# Nanobody mutations against a bacterial ketosteroid isomerase

The target is a bacterial ketosteroid isomerase: MDTKIRLLEALYDRFNARDIDGVLASLTDDVAWANGMEGGHVHGPEAIRAYWTHQWSVIDPRVEPVGFHRRDGETVRVDVRQIVHDLKGTLLADAVVGHVFQFRGGKVARFDIEEA

The starting nanobody, numbered sequentially along the chain, is: EVQLLESGGGLVQPGGSLRLSCAASGRSSIIFGWAWFRQAPGKERELVSEIIGFYRKNYADSVKGRFTISRDNSKNTLYLQMNSLKPEDTAVYYCNALDVTRDDTYYYWGQGTLVTVSS

In silico complex, binder last:
Amino acid sequence: MDTKIRLLEALYDRFNARDIDGVLASLTDDVAWANGMEGGHVHGPEAIRAYWTHQWSVIDPRVEPVGFHRRDGETVRVDVRQIVHDLKGTLLADAVVGHVFQFRGGKVARFDIEEA
Amino acid sequence: EVQLLESGGGLVQPGGSLRLSCAASGRSSIIFGWAWFRQAPGKERELVSEIIGFYRKNYADSVKGRFTISRDNSKNTLYLQMNSLKPEDTAVYYCNALDVTRDDTYYYWGQGTLVTVSS
Repeated sequence: MDTKIRLLEALYDRFNARDIDGVLASLTDDVAWANGMEGGHVHGPEAIRAYWTHQWSVIDPRVEPVGFHRRDGETVRVDVRQIVHDLKGTLLADAVVGHVFQFRGGKVARFDIEEA
Repeated sequence: EVQLLESGGGLVQPGGSLRLSCAASGRSSIIFGWAWFRQAPGKERELVSEIIGFYRKNYADSVKGRFTISRDNSKNTLYLQMNSLKPEDTAVYYCNALDVTRDDTYYYWGQGTLVTVSS
């Protein structure tokens, strides 16, 4: 099927498994990654690693793709159920958001978040 | 510890507008969510609007289409733009921040700012 969709399915599985290195291997060196907590973007795999490591030290997010939508040859929108607990297991959020991925050379070069 | 200070309340005629601000100060932390609550005399405090993370916004049915919540991370400030105000919007408006740390989840409240809508 679509290799970009397969890559994204694996990316979500690896994120949920906390396999940082597995996710970063699918990203370009100059990737721009949306900061879902504060807005704006973090740039490059090292910044993304720091962002996620800090995020996971205070919350426990789980991301579940529920729909894939090709916008053009290099852009995929994913409808994602985001379920977030604190580290004690208290539910903080359960909502659907839009994830938009732009590819370059078979890797993710940009990630943006849209409202559902 | 986070301190919240609301401002922008006042007396306004029906149909008018106000913009509330809530400035956060104190130690650096992850504020997972922000909210505006309000409490009219003799009534329970009710949620008006909230932002969870940066992108997820919710509104009470009574204020949808009239109120807009927003945040400015560079100023560490939450806003509530209130348009088409009605007498039933009269209340003390409270800012609330949900701070999540490694050890626990904390809710911080401001002191409140009074909004009075009357002719």

Every structure here, and every gain, loss or lack of change, is a computational estimate rather than a measurement.

## CDR1 and CDR2 near the target's G36–E38 helix

Round 1 introduces S29G, G53I and F54D, and scores above the starting design, becoming the template. G53 only grazed the target, whereas I53 rests against target M37 and forms a backbone hydrogen bond with it. D54 keeps the backbone bond to target G36 but gives up the phenylalanine's contacts with target E38 and G39. Position 29 has no lasting contact either way. Nonpolar cover for M37 is a plausible benefit, though no mutation is isolated.

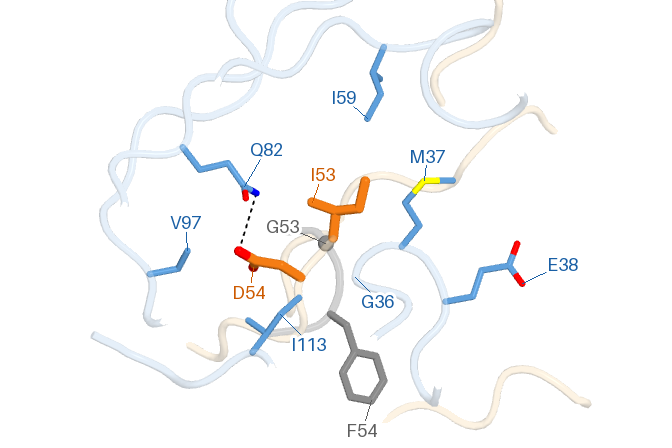
F54D and G53I near target G36, M37 and E38, with old side chains gray, new ones orange and target residues blue. Here and below, any dashes link polar atoms that lie close in one sampled model; the text follows the consensus of the predictions, so the two can differ.

In round 2, I30L scores level with the template and is not kept. Leucine retains target M37 and V58 and trades H54 for I59, suggesting that either branched hydrocarbon suits this patch.

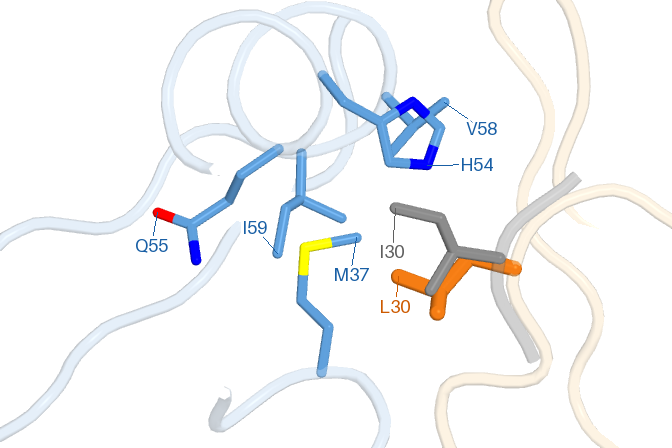
I30L beside target M37, H54, V58 and I59.

D54T, in round 3, is also computed to be neutral, so D54 stays. Threonine preserves the backbone bond to target G36, adds another to that residue and touches the target from G36 through G39. The added contacts bring no evident benefit, and a negative charge here appears dispensable.

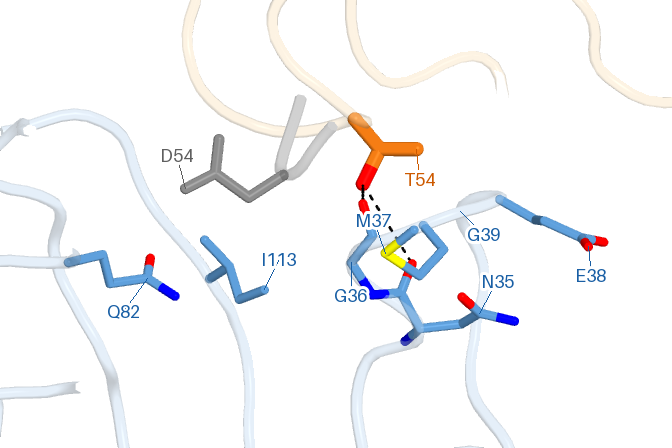
D54T alongside target G36, M37, E38 and G39.

## CDR3 and the target's strands

Round 4 combines D54Q, V100F and R102Y and scores far below the template. The complex cannot be modelled reliably, so the new contacts are unknown. In the template, D54 bonds to target G36, V100 touches target L92, and R102 skims target S57, V58 and L87. Larger side chains at 54 or 100 might crowd the interface, but the cause is unresolved.

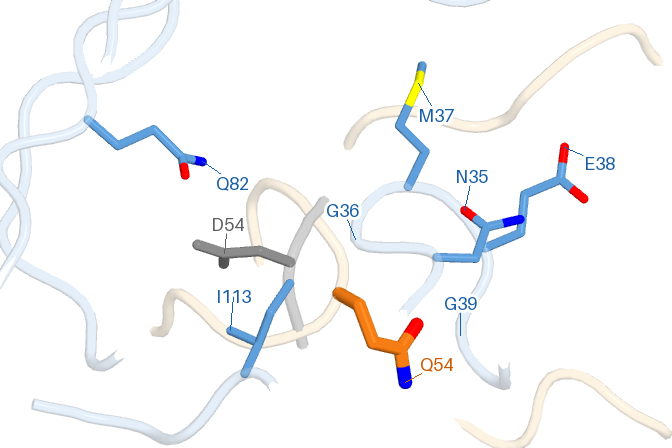
D54Q with target G36, M37, E38 and Q82.

The round 5 set, F32Y, R56N and D103G, is computed to be strongly unfavorable, again without a dependable placement. F32 had lain against target V84, L92 and A93, R56 against target A95 and V97, and the D103 backbone had bonded to target K88. A tyrosine hydroxyl could be costly in the nonpolar surroundings of F32, although the other mutations may matter as much.

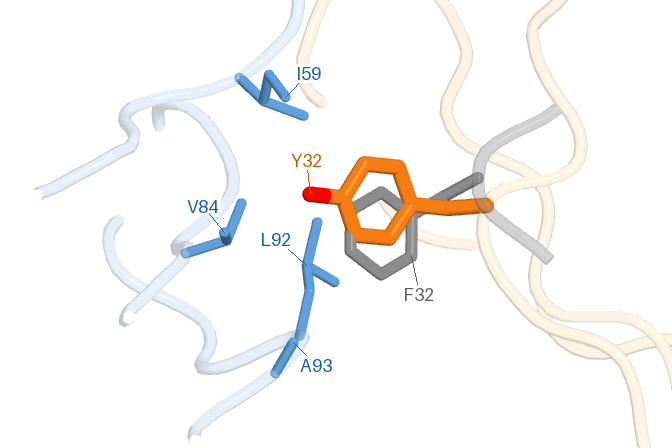
F32Y among target I59, V84, L92 and A93.

Round 6 makes R56P, which scores above the template and replaces it. Arginine touched target A95 and V97; proline keeps V97 and reaches target I113, E114 and E115. The D54 backbone switches its hydrogen bond from target G36 to Q82, binder I51 meets target M37, and K57 loses its bond to target E115. Proline's compact ring restricts the backbone, so it may hold CDR2 in a shape that fits these strands.

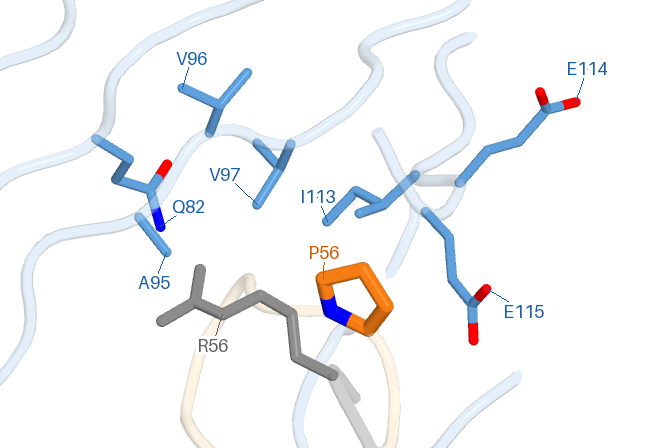
R56P beside target A95, V97, I113, E114 and E115.

## CDR2 between target M37 and Q82

With I30L, I53L and Y55F, round 7 falls far below the template. L30 touches target M37, V58 and I59, but L53 only brushes the M37 that isoleucine rested on. F55 stays on the strand surface yet loses the tyrosine's hydrogen bond to the backbone of target Q82. Since I30L was neutral on the earlier template, the CDR2 mutations are the likelier causes.

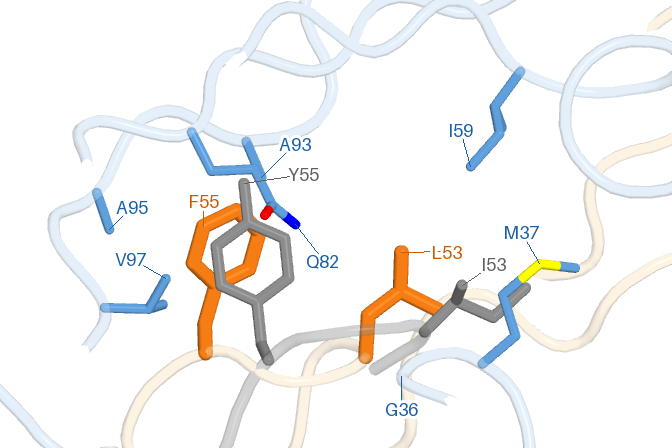
Y55F and I53L with target M37, Q82, A93, A95 and V97.

Round 8 tests I53M, D54G and Y55G, a combination computed to be unfavorable. M53 contacts target M37 and I59 and bonds to target Q82 through its backbone, while G54 bonds to target G36 instead of Q82. G55 has no stable contact, leaving target A93, A95 and V97 without the aromatic ring. That loss, or the flexibility of adjacent glycines, may outweigh what methionine adds.

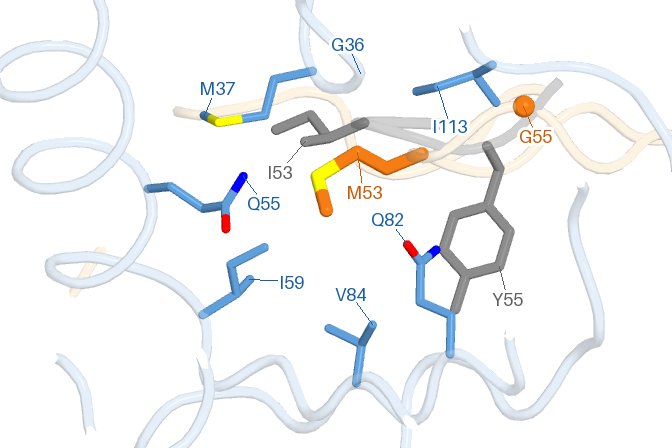
Y55G and I53M near target M37, I59, Q82 and V84.

## CDR3 and F32 around target L92

L98I scores below the template in round 9. Leucine's faint contact with target L92 disappears, D103 loses its backbone bond to target K88, and binder D104 approaches the like-charged target D86. Branching nearer the backbone may reposition CDR3, which would explain such effects from a residue with so little direct contact.

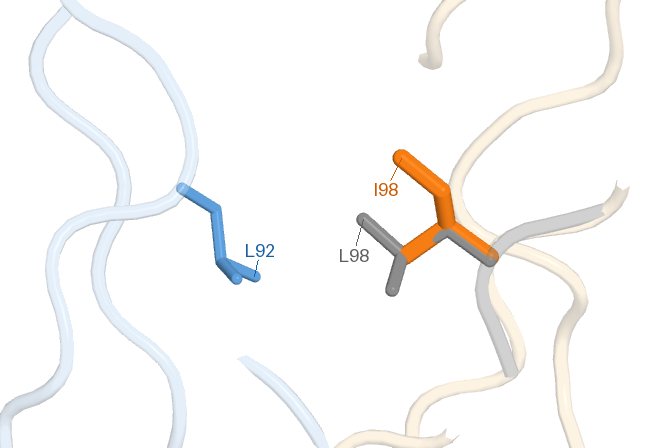
L98I near target L92.

For round 10, F32L, P56M and D103N together are computed to be highly unfavorable. The binder shifts on the target. L32 retains target I59 but loses V84, L92 and A93, and M56 moves from the proline's site to target Q82, A93 and A95. N103 preserves the backbone bond to target K88. Losing the aromatic ring at 32, the proline at 56, or both offers the most plausible explanation.

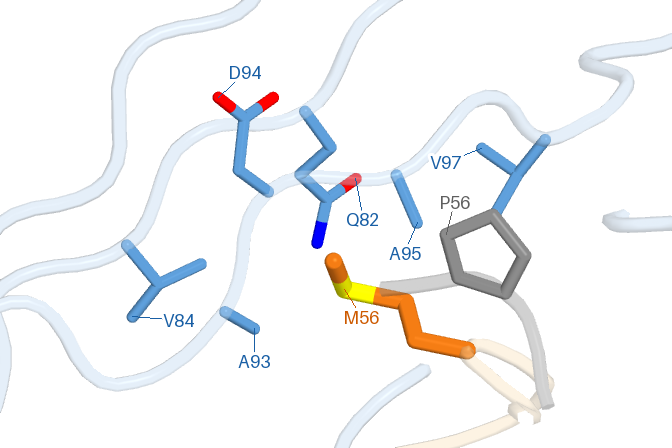
P56M near target Q82, A93 and A95, with the old binder overlaid on the new pose.

Round 11, with G33N, V100F and R102K, scores far below the template. No trustworthy complex emerges. Previously, G33 sat at the edge of target M37, V100 against target V58 and I59, and R102 against target L87. V100F also appears in round 4, which suggests that phenylalanine is too bulky here, but it is never tested alone.

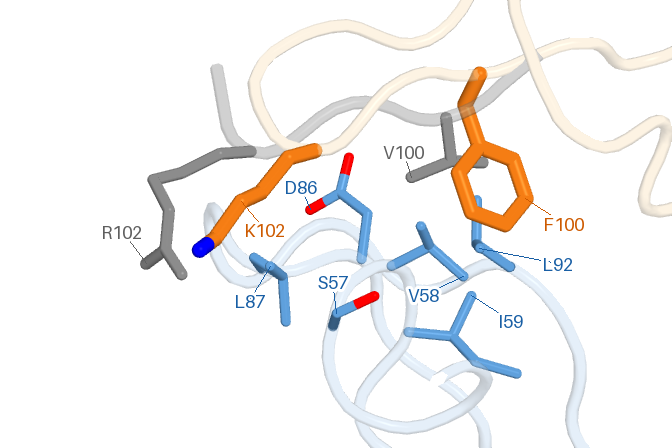
V100F and R102K with target V58, I59, L87 and L92.

## The target's H54–V58 helix and M37

In round 12, I30S alone is computed to be strongly unfavorable. Isoleucine lay against target H54, Q55 and V58; serine hydrogen-bonds to H54 and still touches V58, but loses Q55. A small polar group apparently cannot replace the nonpolar bulk that isoleucine or leucine supplies, even with a new hydrogen bond.

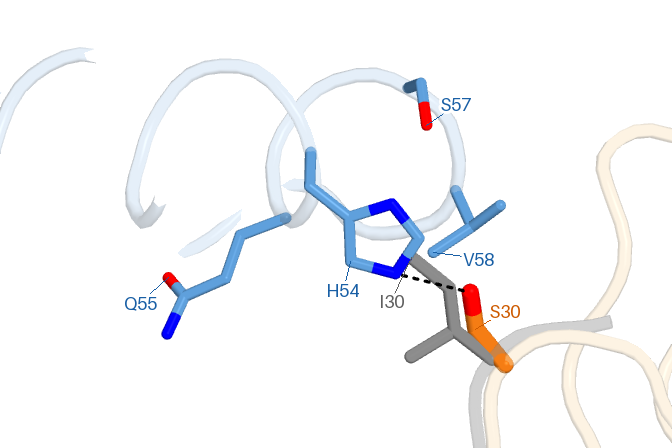
I30S beside target H54, Q55 and V58.

I53K, the sole mutation of round 13, scores far below the template. Isoleucine's contact with target M37 gives way to an arrangement too uncertain to interpret. Burying a charged amine beside methionine would be costly, so this position probably needs an uncharged side chain.

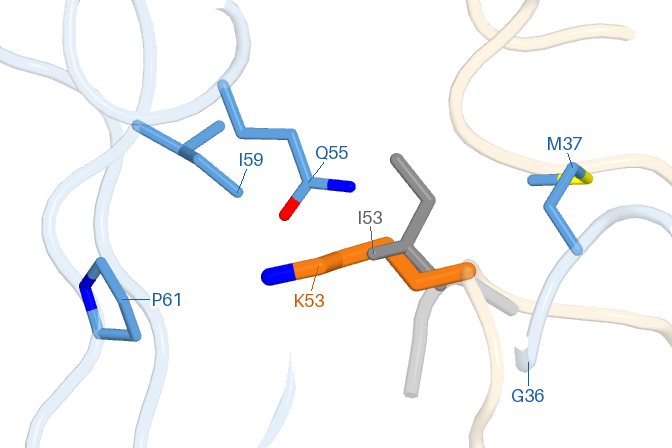
I53K near target G36, M37 and I59, with the variant overlaid on the earlier design's pose.

Round 14 brings I30V, F32A and I52Y and lands far below the template. Its binding geometry is unresolved. The first two mutations shrink side chains that covered target V58, I59, V84 and L92, while the third enlarges one that only bordered target G36 and M37. Lost nonpolar surface and crowding are both possible causes.

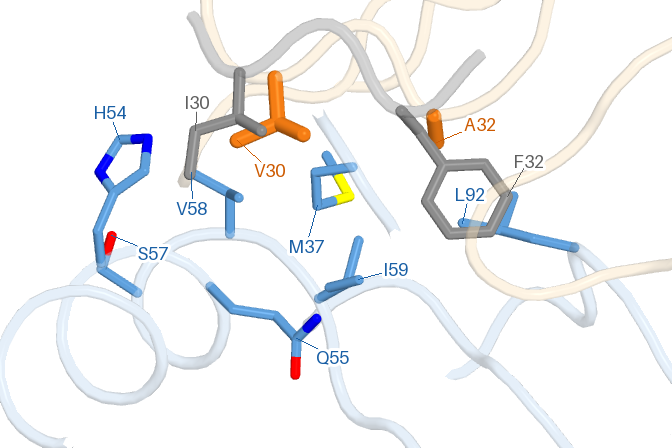
I30V and F32A with target H54, V58, I59 and L92.

The computed effect of I30Y, D54G and Y55G in round 15 is strongly unfavorable. Y30 touches target M37 and V58 but leaves H54 and Q55. G54 makes backbone bonds to target G36 and Q82, yet G55 scarcely reaches the strands, and P56 loses target I113 and E114. As in round 8, removing the Y55 ring accompanies a decline, though other mutations share the change.

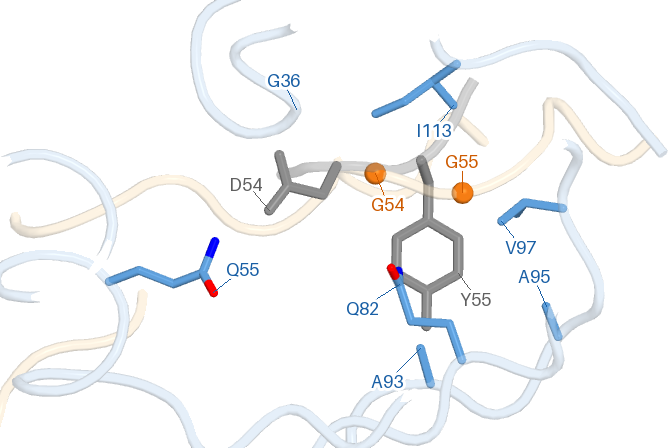
Y55G and D54G near target G36, Q82, A93, A95 and V97.

## The interface rim and CDR1

Round 16 makes R102H and scores below the template. Arginine lay along target L87, whereas the shorter histidine only skirts it, and D103 loses its backbone bond to target K88. Arginine's reach may help steady CDR3 against this loop.

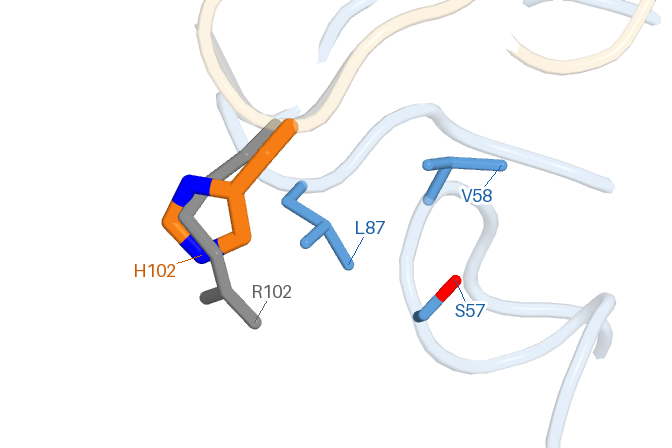
R102H near target S57, V58 and L87.

K57E leaves the computed outcome essentially unchanged in round 17 and is not adopted. Both side chains make only marginal contact with target E115, which may explain why reversing the charge matters little. Elsewhere, hydrogen bonds gained by binder D54 and R71 come with contacts lost by I30, I51 and N73.

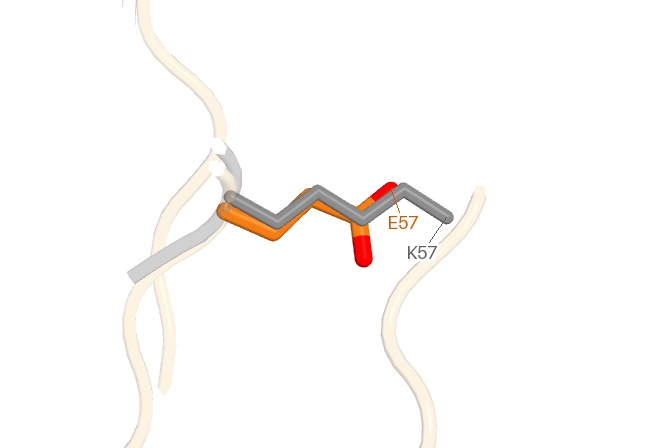
K57E, with no target residue close enough to be drawn.

Round 18 combines I30L, W34M and Y106E, scores above the template and is carried forward. L30 keeps target Q55 and V58 and exchanges H54 for I59. M34 touches target M37, as tryptophan did, and position 106 stays clear of the target. In CDR2, D54 gains a bond to the backbone of target G36 and a contact with target I113, while Y55 gains a bond to the backbone of target A93. The mutated residues' own contacts do not explain the gain, and none can be credited alone.

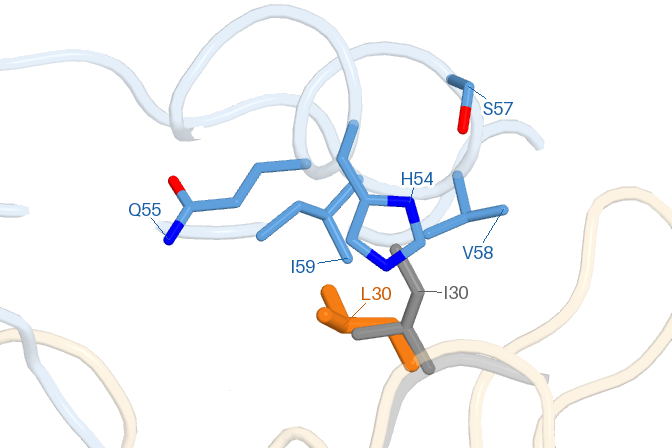
I30L beside target H54, Q55, V58 and I59.

## The interface as a whole

The round 18 design is the best overall, scoring far above the start with a confidently predicted interface. It carries S29G, I30L, W34M, G53I, F54D, R56P and Y106E.

Its sequence is: EVQLLESGGGLVQPGGSLRLSCAASGRSGLIFGMAWFRQAPGKERELVSEIIIDYPKNYADSVKGRFTISRDNSKNTLYLQMNSLKPEDTAVYYCNALDVTRDDTEYYWGQGTLVTVSS

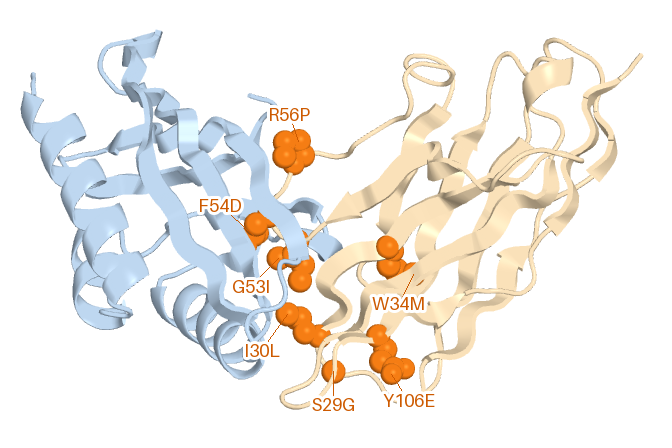
The final complex, with the target pale blue, the binder pale orange and side chains that differ from the start as orange spheres.

The predictions favor nonpolar cover over much of this site. Target V58 and I59 suit leucine or isoleucine at binder position 30, with valine at 100, while F32 spans target I59, V84, L92 and A93. Target M37 is covered by I53, along with M34 and I51. On the strands, the favored designs have tyrosine at 55, supplying a ring and hydrogen bonds to the backbone of target Q82 and A93, and proline at 56, against target V97 and I113.

Around these contacts, position 54 accepts a small polar residue near target G36, and position 57 tolerates either charge. CDR3 fares best with L98 and R102 retained, and with D103 and T105 bonding to target K88 and D86. The predictions argue most directly against serine at 30 and lysine at 53 and, more mildly, against isoleucine at 98 and histidine at 102. Combined mutations also caution against replacing F32 or Y55 and against placing a bulky ring at 100.